The target is a HicB family antitoxin from a toxin-antitoxin system of an Erysipelotrichaceae bacterium. Its site combines strands, a loop and an aromatic-rich helix, and the binder is a nanobody.

Target sequence: MNYPMRLYTVETVEGPEWIAEFVDIFGCVGGGNTAKGALEDALINLEYYLGFVKERGEDIPQPSDYNECNGKIALRLPKSMHRRLLKLSEDEGKSLNQLILDSFERKMGGNE

Starting nanobody: EVQLVESGGGLVQAGGSLRLSCVASGIDIDKNSLAWYRQPPGNERDWVATIAYSITRYADSVKGRFTVSRDNAKNTLYLQMNSLEPEDTATYYCWDFRGGIWGQGTLVTVSS

Predicted starting complex, target first:
Amino acid sequence: MNYPMRLYTVETVEGPEWIAEFVDIFGCVGGGNTAKGALEDALINLEYYLGFVKERGEDIPQPSDYNECNGKIALRLPKSMHRRLLKLSEDEGKSLNQLILDSFERKMGGNE
Amino acid sequence: EVQLVESGGGLVQAGGSLRLSCVASGIDIDKNSLAWYRQPPGNERDWVATIAYSITRYADSVKGRFTVSRDNAKNTLYLQMNSLEPEDTATYYCWDFRGGIWGQGTLVTVSS
């Protein structure tokens, strides 16, 4: 079951901190120094929460779009990262979408 | 032994304030996502507030009235409840997402 997630940074005194939170599981949040770390933390927290919900016999919250993947996501980026992506897009002649897809493919695909 | 122990509940008149505490032992709460839930008489547990890394989140029903915080030196989670309403009457529980554990609860009764 796939729950929609927001992934973003928050500025702290020690630098940016990555936050991953589920839109449909209120209060289920992960964090870390990297986007990957925050995502993994959020997924662990989700697993424990859903285990509790099942144990109580309560209804598991349904994802807003779990039956449909239309290939669209919403991203919120730090302004500085957005500017770097626009510059890279111009320099490489690739759309922002293509640059982001290339990065995701490296992280998700790995060698299978 | 891992434990969460809630305290600070009691009887209060509408409009009043209470501060709940949740003392953790056997775990370090510094990096955990921690939450307050409440269970009104005869109802299911409802999410109230979460503190995780650098962010906090609140249920709509308590926004602007409740504040979640933690003191890492005391390994303690707090819930400051202001402008209490009779509908806030419930047993309040703290929850550690990473550990998958609940405290025993502390009863808050708000009289009109």

Numbering runs sequentially along each chain, without an antibody scheme. Initially, the binder's CDR2 covers the target strands around E17, I19 and V29, while CDR3 meets the helix bearing D41, N45 and Y49. Every structure and outcome here reflects a computational model's judgment rather than an experiment. Each candidate is built on the best design so far, the parent, and compared with it.

The first candidate combines S33E, Y53R and G100L, and predicted binding is reduced. Binder E33 gives up hydrogen bonds to target N45 and the V29 backbone, and may be repelled by target D41. Binder R53 forms a salt bridge with target E17 but loses tyrosine's hydrogen bonds.

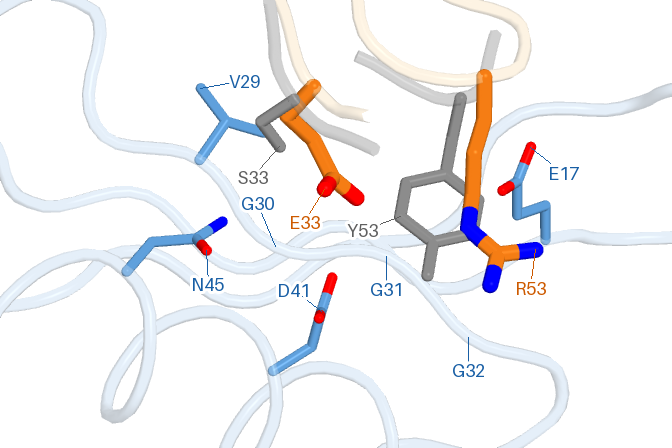
Y53R and S33E near target E17 and D41, with old side chains gray, new ones orange and target residues blue. In every panel, a dashed line is a polar contact in that particular model; the description keeps to bonds found in a majority of the models.

With S33Y, S54Y and W95I, the design underperforms in silico. Binder Y33 shifts its hydrogen bonding to the target backbone at G27 and C28, and position 95 moves from target Y48 to F52. Binder Y54 merely rests against target E17, so losing serine's hydrogen bonds there may contribute.

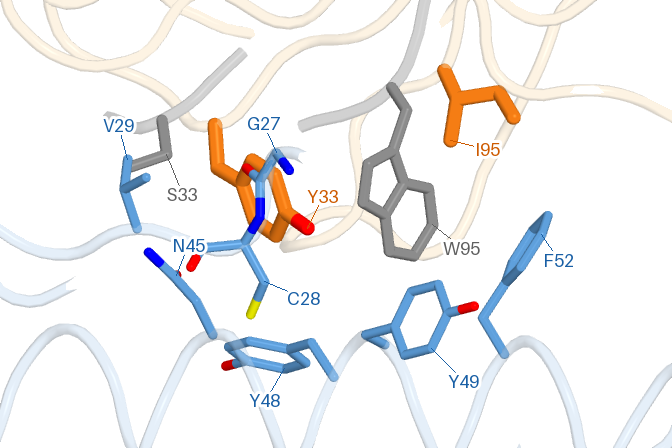
S33Y and W95I beside target G27, C28, Y48 and F52.

Swapping in F97W and G99N improves predicted binding, and both are carried forward. Tryptophan keeps phenylalanine's packing against target G27, C28, N45 and Y49, and adds a hydrogen bond to the G27 backbone. Its ring NH, which phenylalanine lacks, plausibly explains the gain, although binder N99, only grazing target Y48, could also contribute.

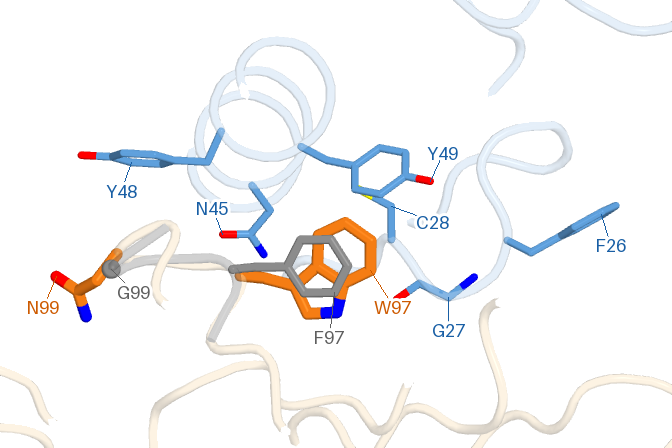
F97W and G99N with target G27, Y48 and Y49.

Next come D28T, Y53F and I55V, which outperform the parent in silico and are kept. Binder F53 loses the hydrogen bond to target D41 but lies across G30, G31 and G32, glycines that leave room for a flat ring. Binder V55 still touches target I19, binder T28 makes no lasting contact, and binder K31 gains a salt bridge to target E17. No single swap can be credited.

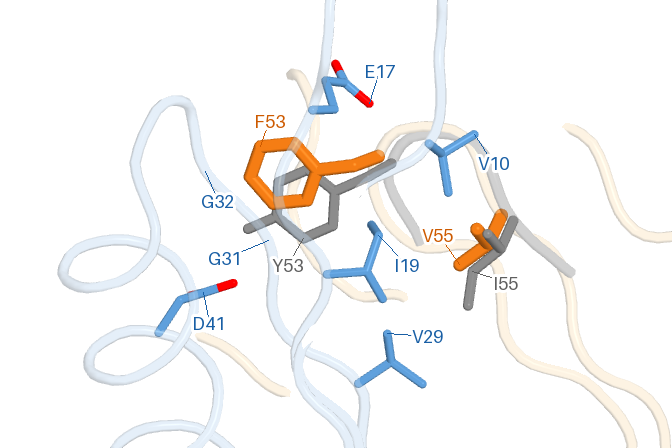
Y53F and I55V near target I19, G31 and G32.

Predicted binding is greatly reduced by S33L, R98E and G100A. Binder L33 trades a hydrogen bond to the target V29 backbone for packing. At binder position 98, a salt bridge with target D41 becomes a meeting of two negative charges, a likely penalty.

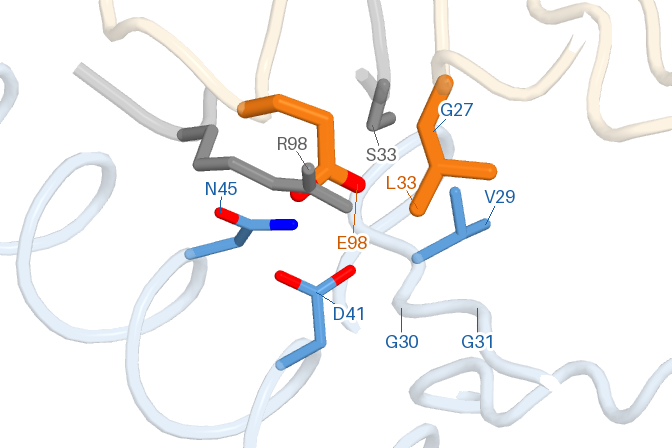
S33L and R98E beside target V29 and D41.

The candidate carrying T50S, A52F and W97G underperforms in silico. Binder positions 50 and 97 both lose hydrogen bonds to the target G27 backbone, and glycine cannot supply tryptophan's broad packing. The new phenylalanine reaches target I19, apparently without making up the difference.

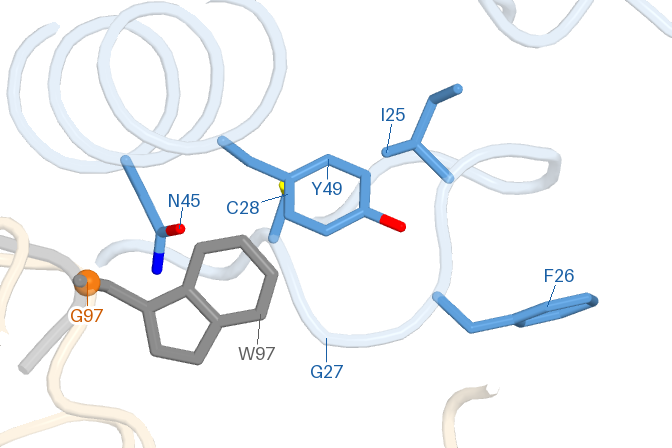
W97G with target G27, C28, N45 and Y49.

Combining T50L, V55P and W97T sharply reduces predicted binding. The binder cannot be placed reliably, so its contacts offer no explanation. Chemically, leucine cannot reproduce threonine's side-chain hydrogen bond, proline may distort CDR2, and the large ring at 97 is gone.

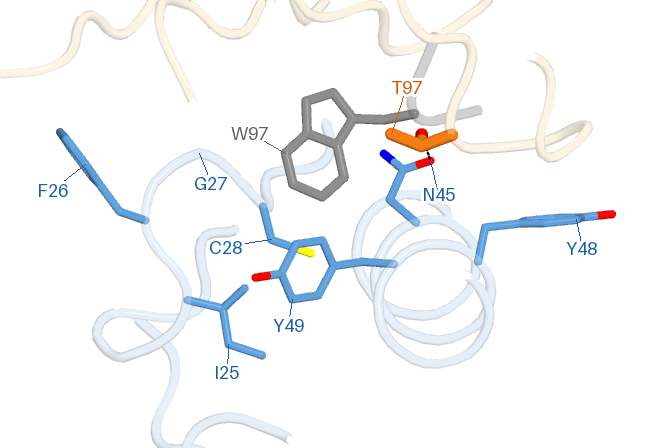
W97T near target G27, N45 and Y49.

With S33Y, F53L and S54R, the design underperforms by a wide margin in silico. New bonds appear, including a salt bridge from binder R54 to target E14. However, the side-chain hydrogen bond from position 54 to target E17 disappears, and binder L53 covers less of the target's glycine stretch. New contacts need not repay those they displace.

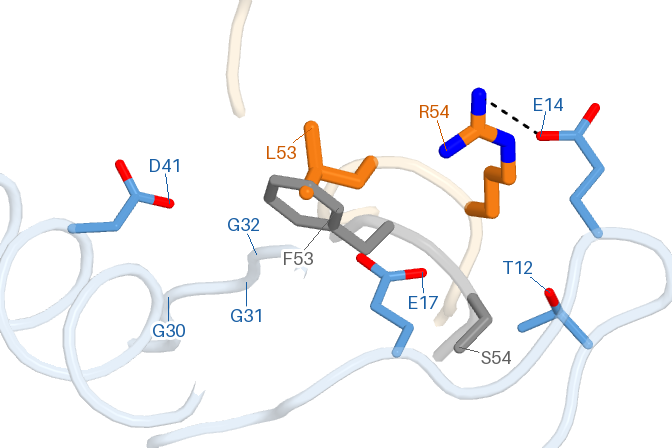
F53L and S54R beside target E14, E17 and G31.

N32H, F53Y and T56I leave predicted binding essentially unchanged, so the parent stays. The restored tyrosine regains its hydrogen bond to target D41 while losing contact with target G32, perhaps an even trade. Binder positions 32 and 56 have no consistent contact before or after.

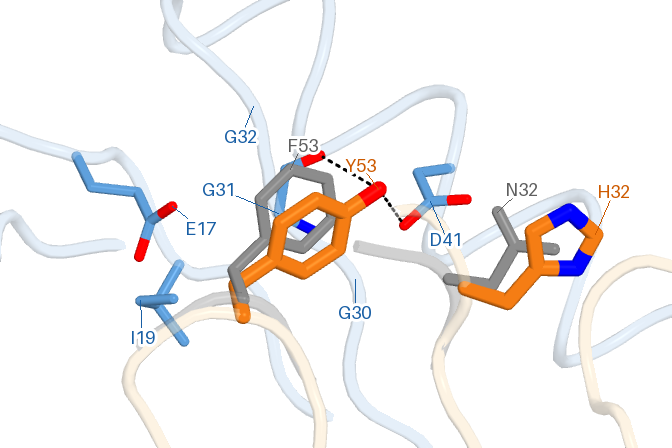
F53Y and N32H with target G31, G32 and D41.

After K31R, W97S and R98K, predicted binding is greatly reduced. Two swaps preserve charge, yet both lose their salt bridges, to target E17 and D41, suggesting that geometry matters too. Binder S97 hydrogen bonds to target D41 but abandons tryptophan's packing.

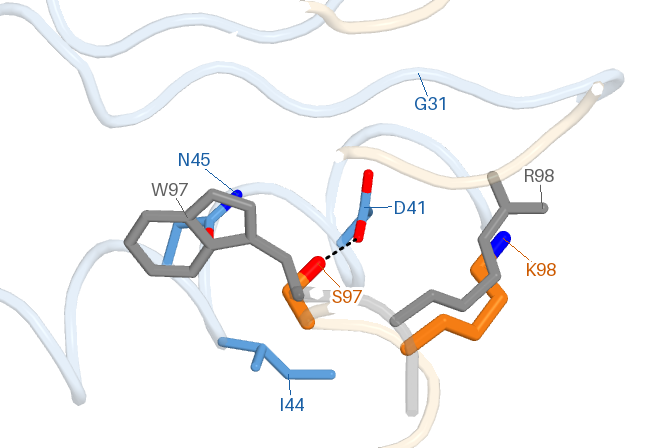
W97S and R98K near target D41 and N45, with the old binder laid onto the new pose.

The pair S54H and N99W strongly underperforms in silico. Binder H54 keeps a side-chain hydrogen bond to target E17 but loses the backbone one, and the salt bridge from binder K31 disappears. Binder W99 only brushes target Y48. These modest changes do not readily explain so large a drop.

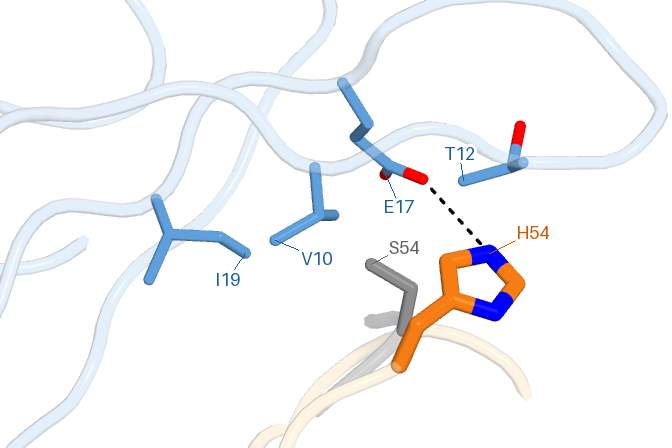
S54H beside target T12 and E17.

Introducing S33T, A52Y and G100E reduces predicted binding severely. Binder T33 lacks serine's hydrogen bond to the target V29 backbone, while position 52 leaves that valine for target I19 and G31. Larger side chains may prevent a close approach to this strand.

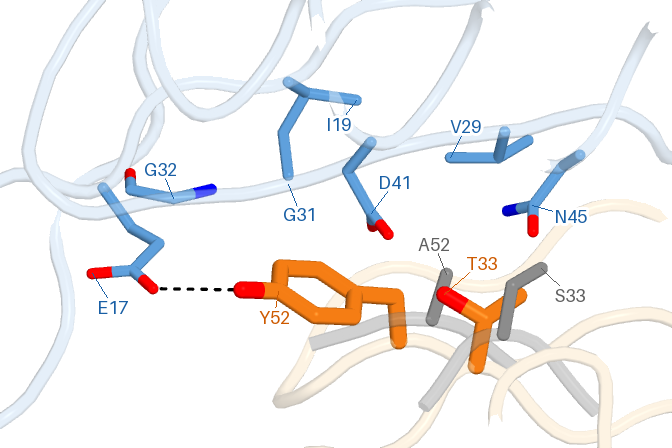
A52Y and S33T near target I19, V29 and G31.

A candidate with just S33T and N99A also underperforms heavily in silico. Here threonine keeps the bond to target V29 and adds one to N45, while alanine loses only a marginal contact. Elsewhere, binder K31, Y37 and F53 lose contacts with target E17, Y49 and G30, respectively. A subtle shift is possible, but the cause is unclear.

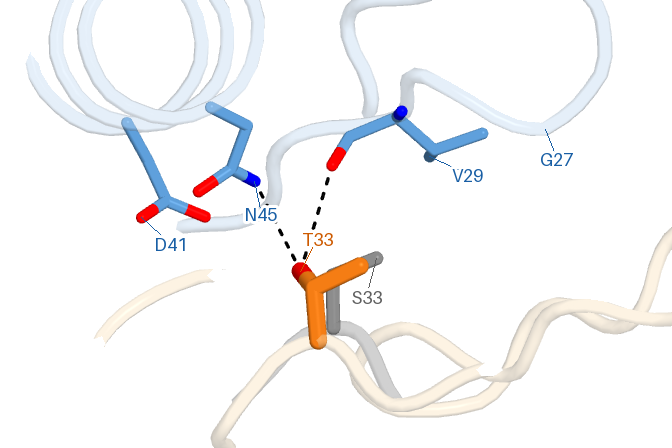
S33T with target V29 and N45.

Predicted binding is much reduced with S54G, V55A and R57N, and no dependable pose emerges. In the parent, these side chains engage target E17, I19, and Y8 plus E21, respectively. Shortening all three probably removes much of CDR2's hold on the strands.

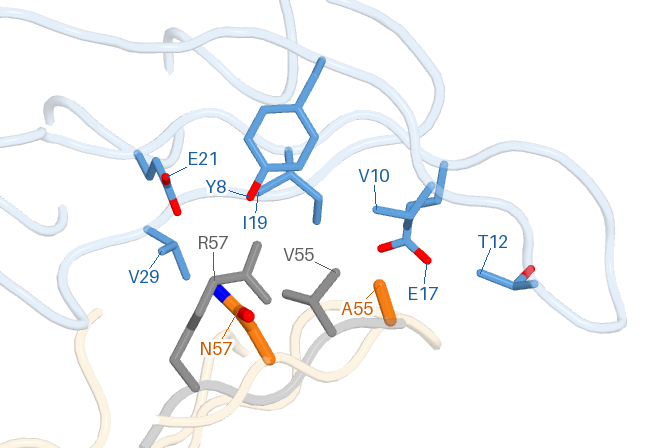
V55A and R57N near target Y8, I19 and E21.

Two leucine swaps, S33L and A52L, greatly reduce predicted binding, again leaving the pose uncertain. The parent's serine and alanine both meet target V29, so crowding is a reasonable inference.

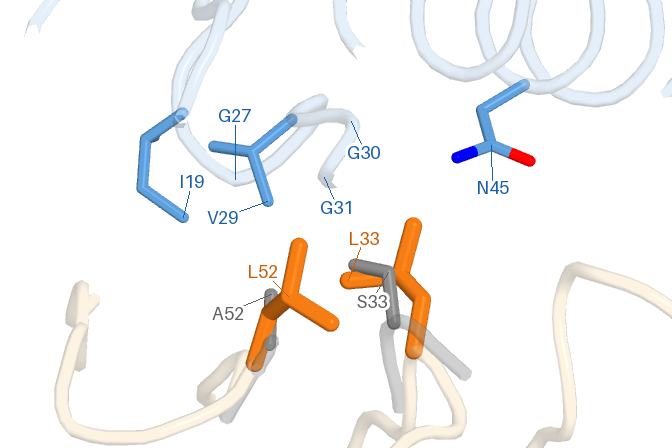
A52L and S33L beside target V29 and G30.

With R57H and W95L, the candidate underperforms substantially in silico. Histidine hydrogen bonds to target Y8 and E21 but, being mostly neutral, lacks arginine's salt bridge. Leucine loses tryptophan's packing against target Y48 and Y49. Either loss could be responsible.

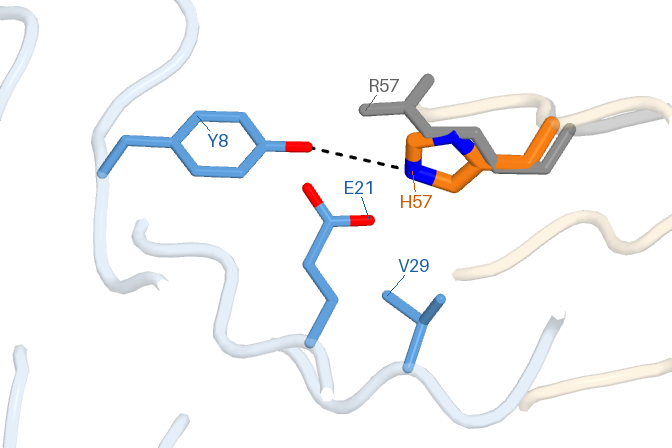
R57H with target Y8, E21 and V29.

S33G, S54G and R98L together reduce predicted binding steeply, and the model settles on no clear arrangement. The swaps remove side chains that bonded to target V29, E17 and D41, and two glycines may also loosen the binder's loops.

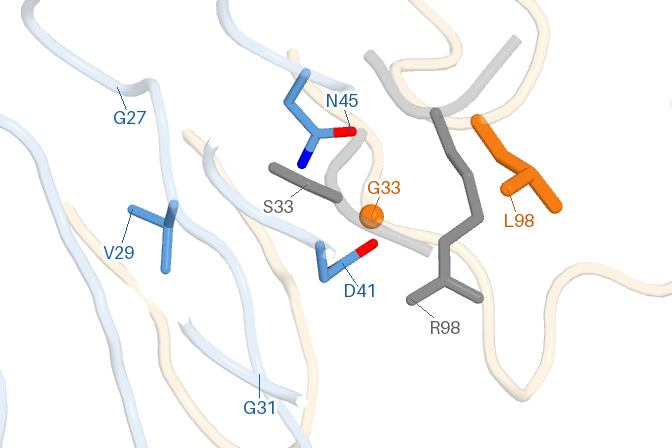
R98L and S33G near target V29 and D41.

The combination S33T, F53Y and N99A greatly underperforms in silico. Binder T33 hydrogen bonds to target V29 and N45, but this time binder Y53 makes no bond to target D41. As before with S33T and N99A, binder Y37 leaves target Y49. That pair of swaps seems unfavorable, although their effects cannot be separated.

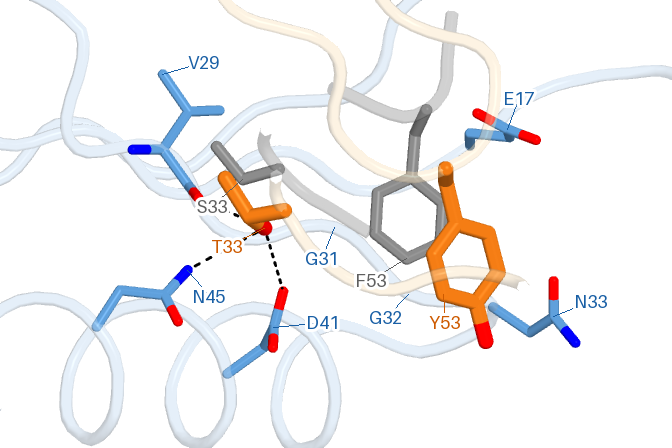
F53Y and S33T beside target V29, G31 and D41.

With D30S, N32H and T56I, predicted binding is improved, and all three are kept. None contacts the target consistently, and binder K31 even loses its salt bridge to target E17, so contacts do not explain the gain. N32H and T56I brought no net change alongside F53Y. Removing a negative charge near an acidic site may help, or F53Y may have masked their benefit.

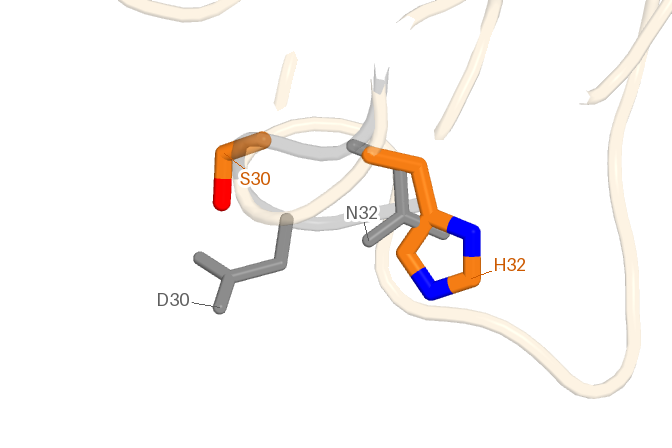
D30S and N32H, with no target residue close enough to draw.

This candidate is the best overall and far outperforms the starting design in silico. It carries D28T, D30S, N32H, Y53F, I55V, T56I, F97W and G99N, and its interface is predicted with confidence.

Final nanobody: EVQLVESGGGLVQAGGSLRLSCVASGITISKHSLAWYRQPPGNERDWVATIAFSVIRYADSVKGRFTVSRDNAKNTLYLQMNSLEPEDTATYYCWDWRNGIWGQGTLVTVSS

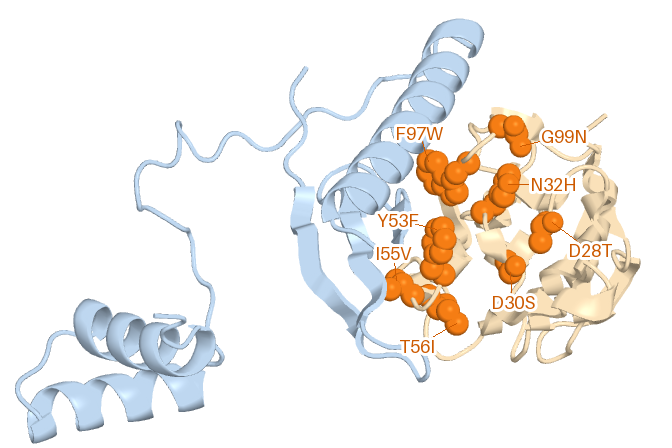
The final complex, with the target pale blue, the binder pale orange and side chains that differ from the start as orange spheres.

The predictions favor a binder that brings large aromatics to the target's loop and helix: W97 against target G27, C28 and Y49, and W95 against target Y48 and Y49, supported by framework Y37, W47 and W102. Along the strands, they favor small binder residues S33 and A52 beside target V29, a flat ring at 53 over the glycines, and a compact hydrophobic side chain at 55 against target I19. The favored polar anchors are binder T50 to the target G27 backbone, binder S54 to target E17, and binder R57 and R98 to target E21 and D41, respectively.

Because the swaps come in groups, these preferences remain inferences. Taken together, the predictions argue against enlarging binder positions 33, 52 or 54, shrinking the tryptophans at 95 or 97, replacing either anchoring arginine, or placing an acidic side chain beside target D41.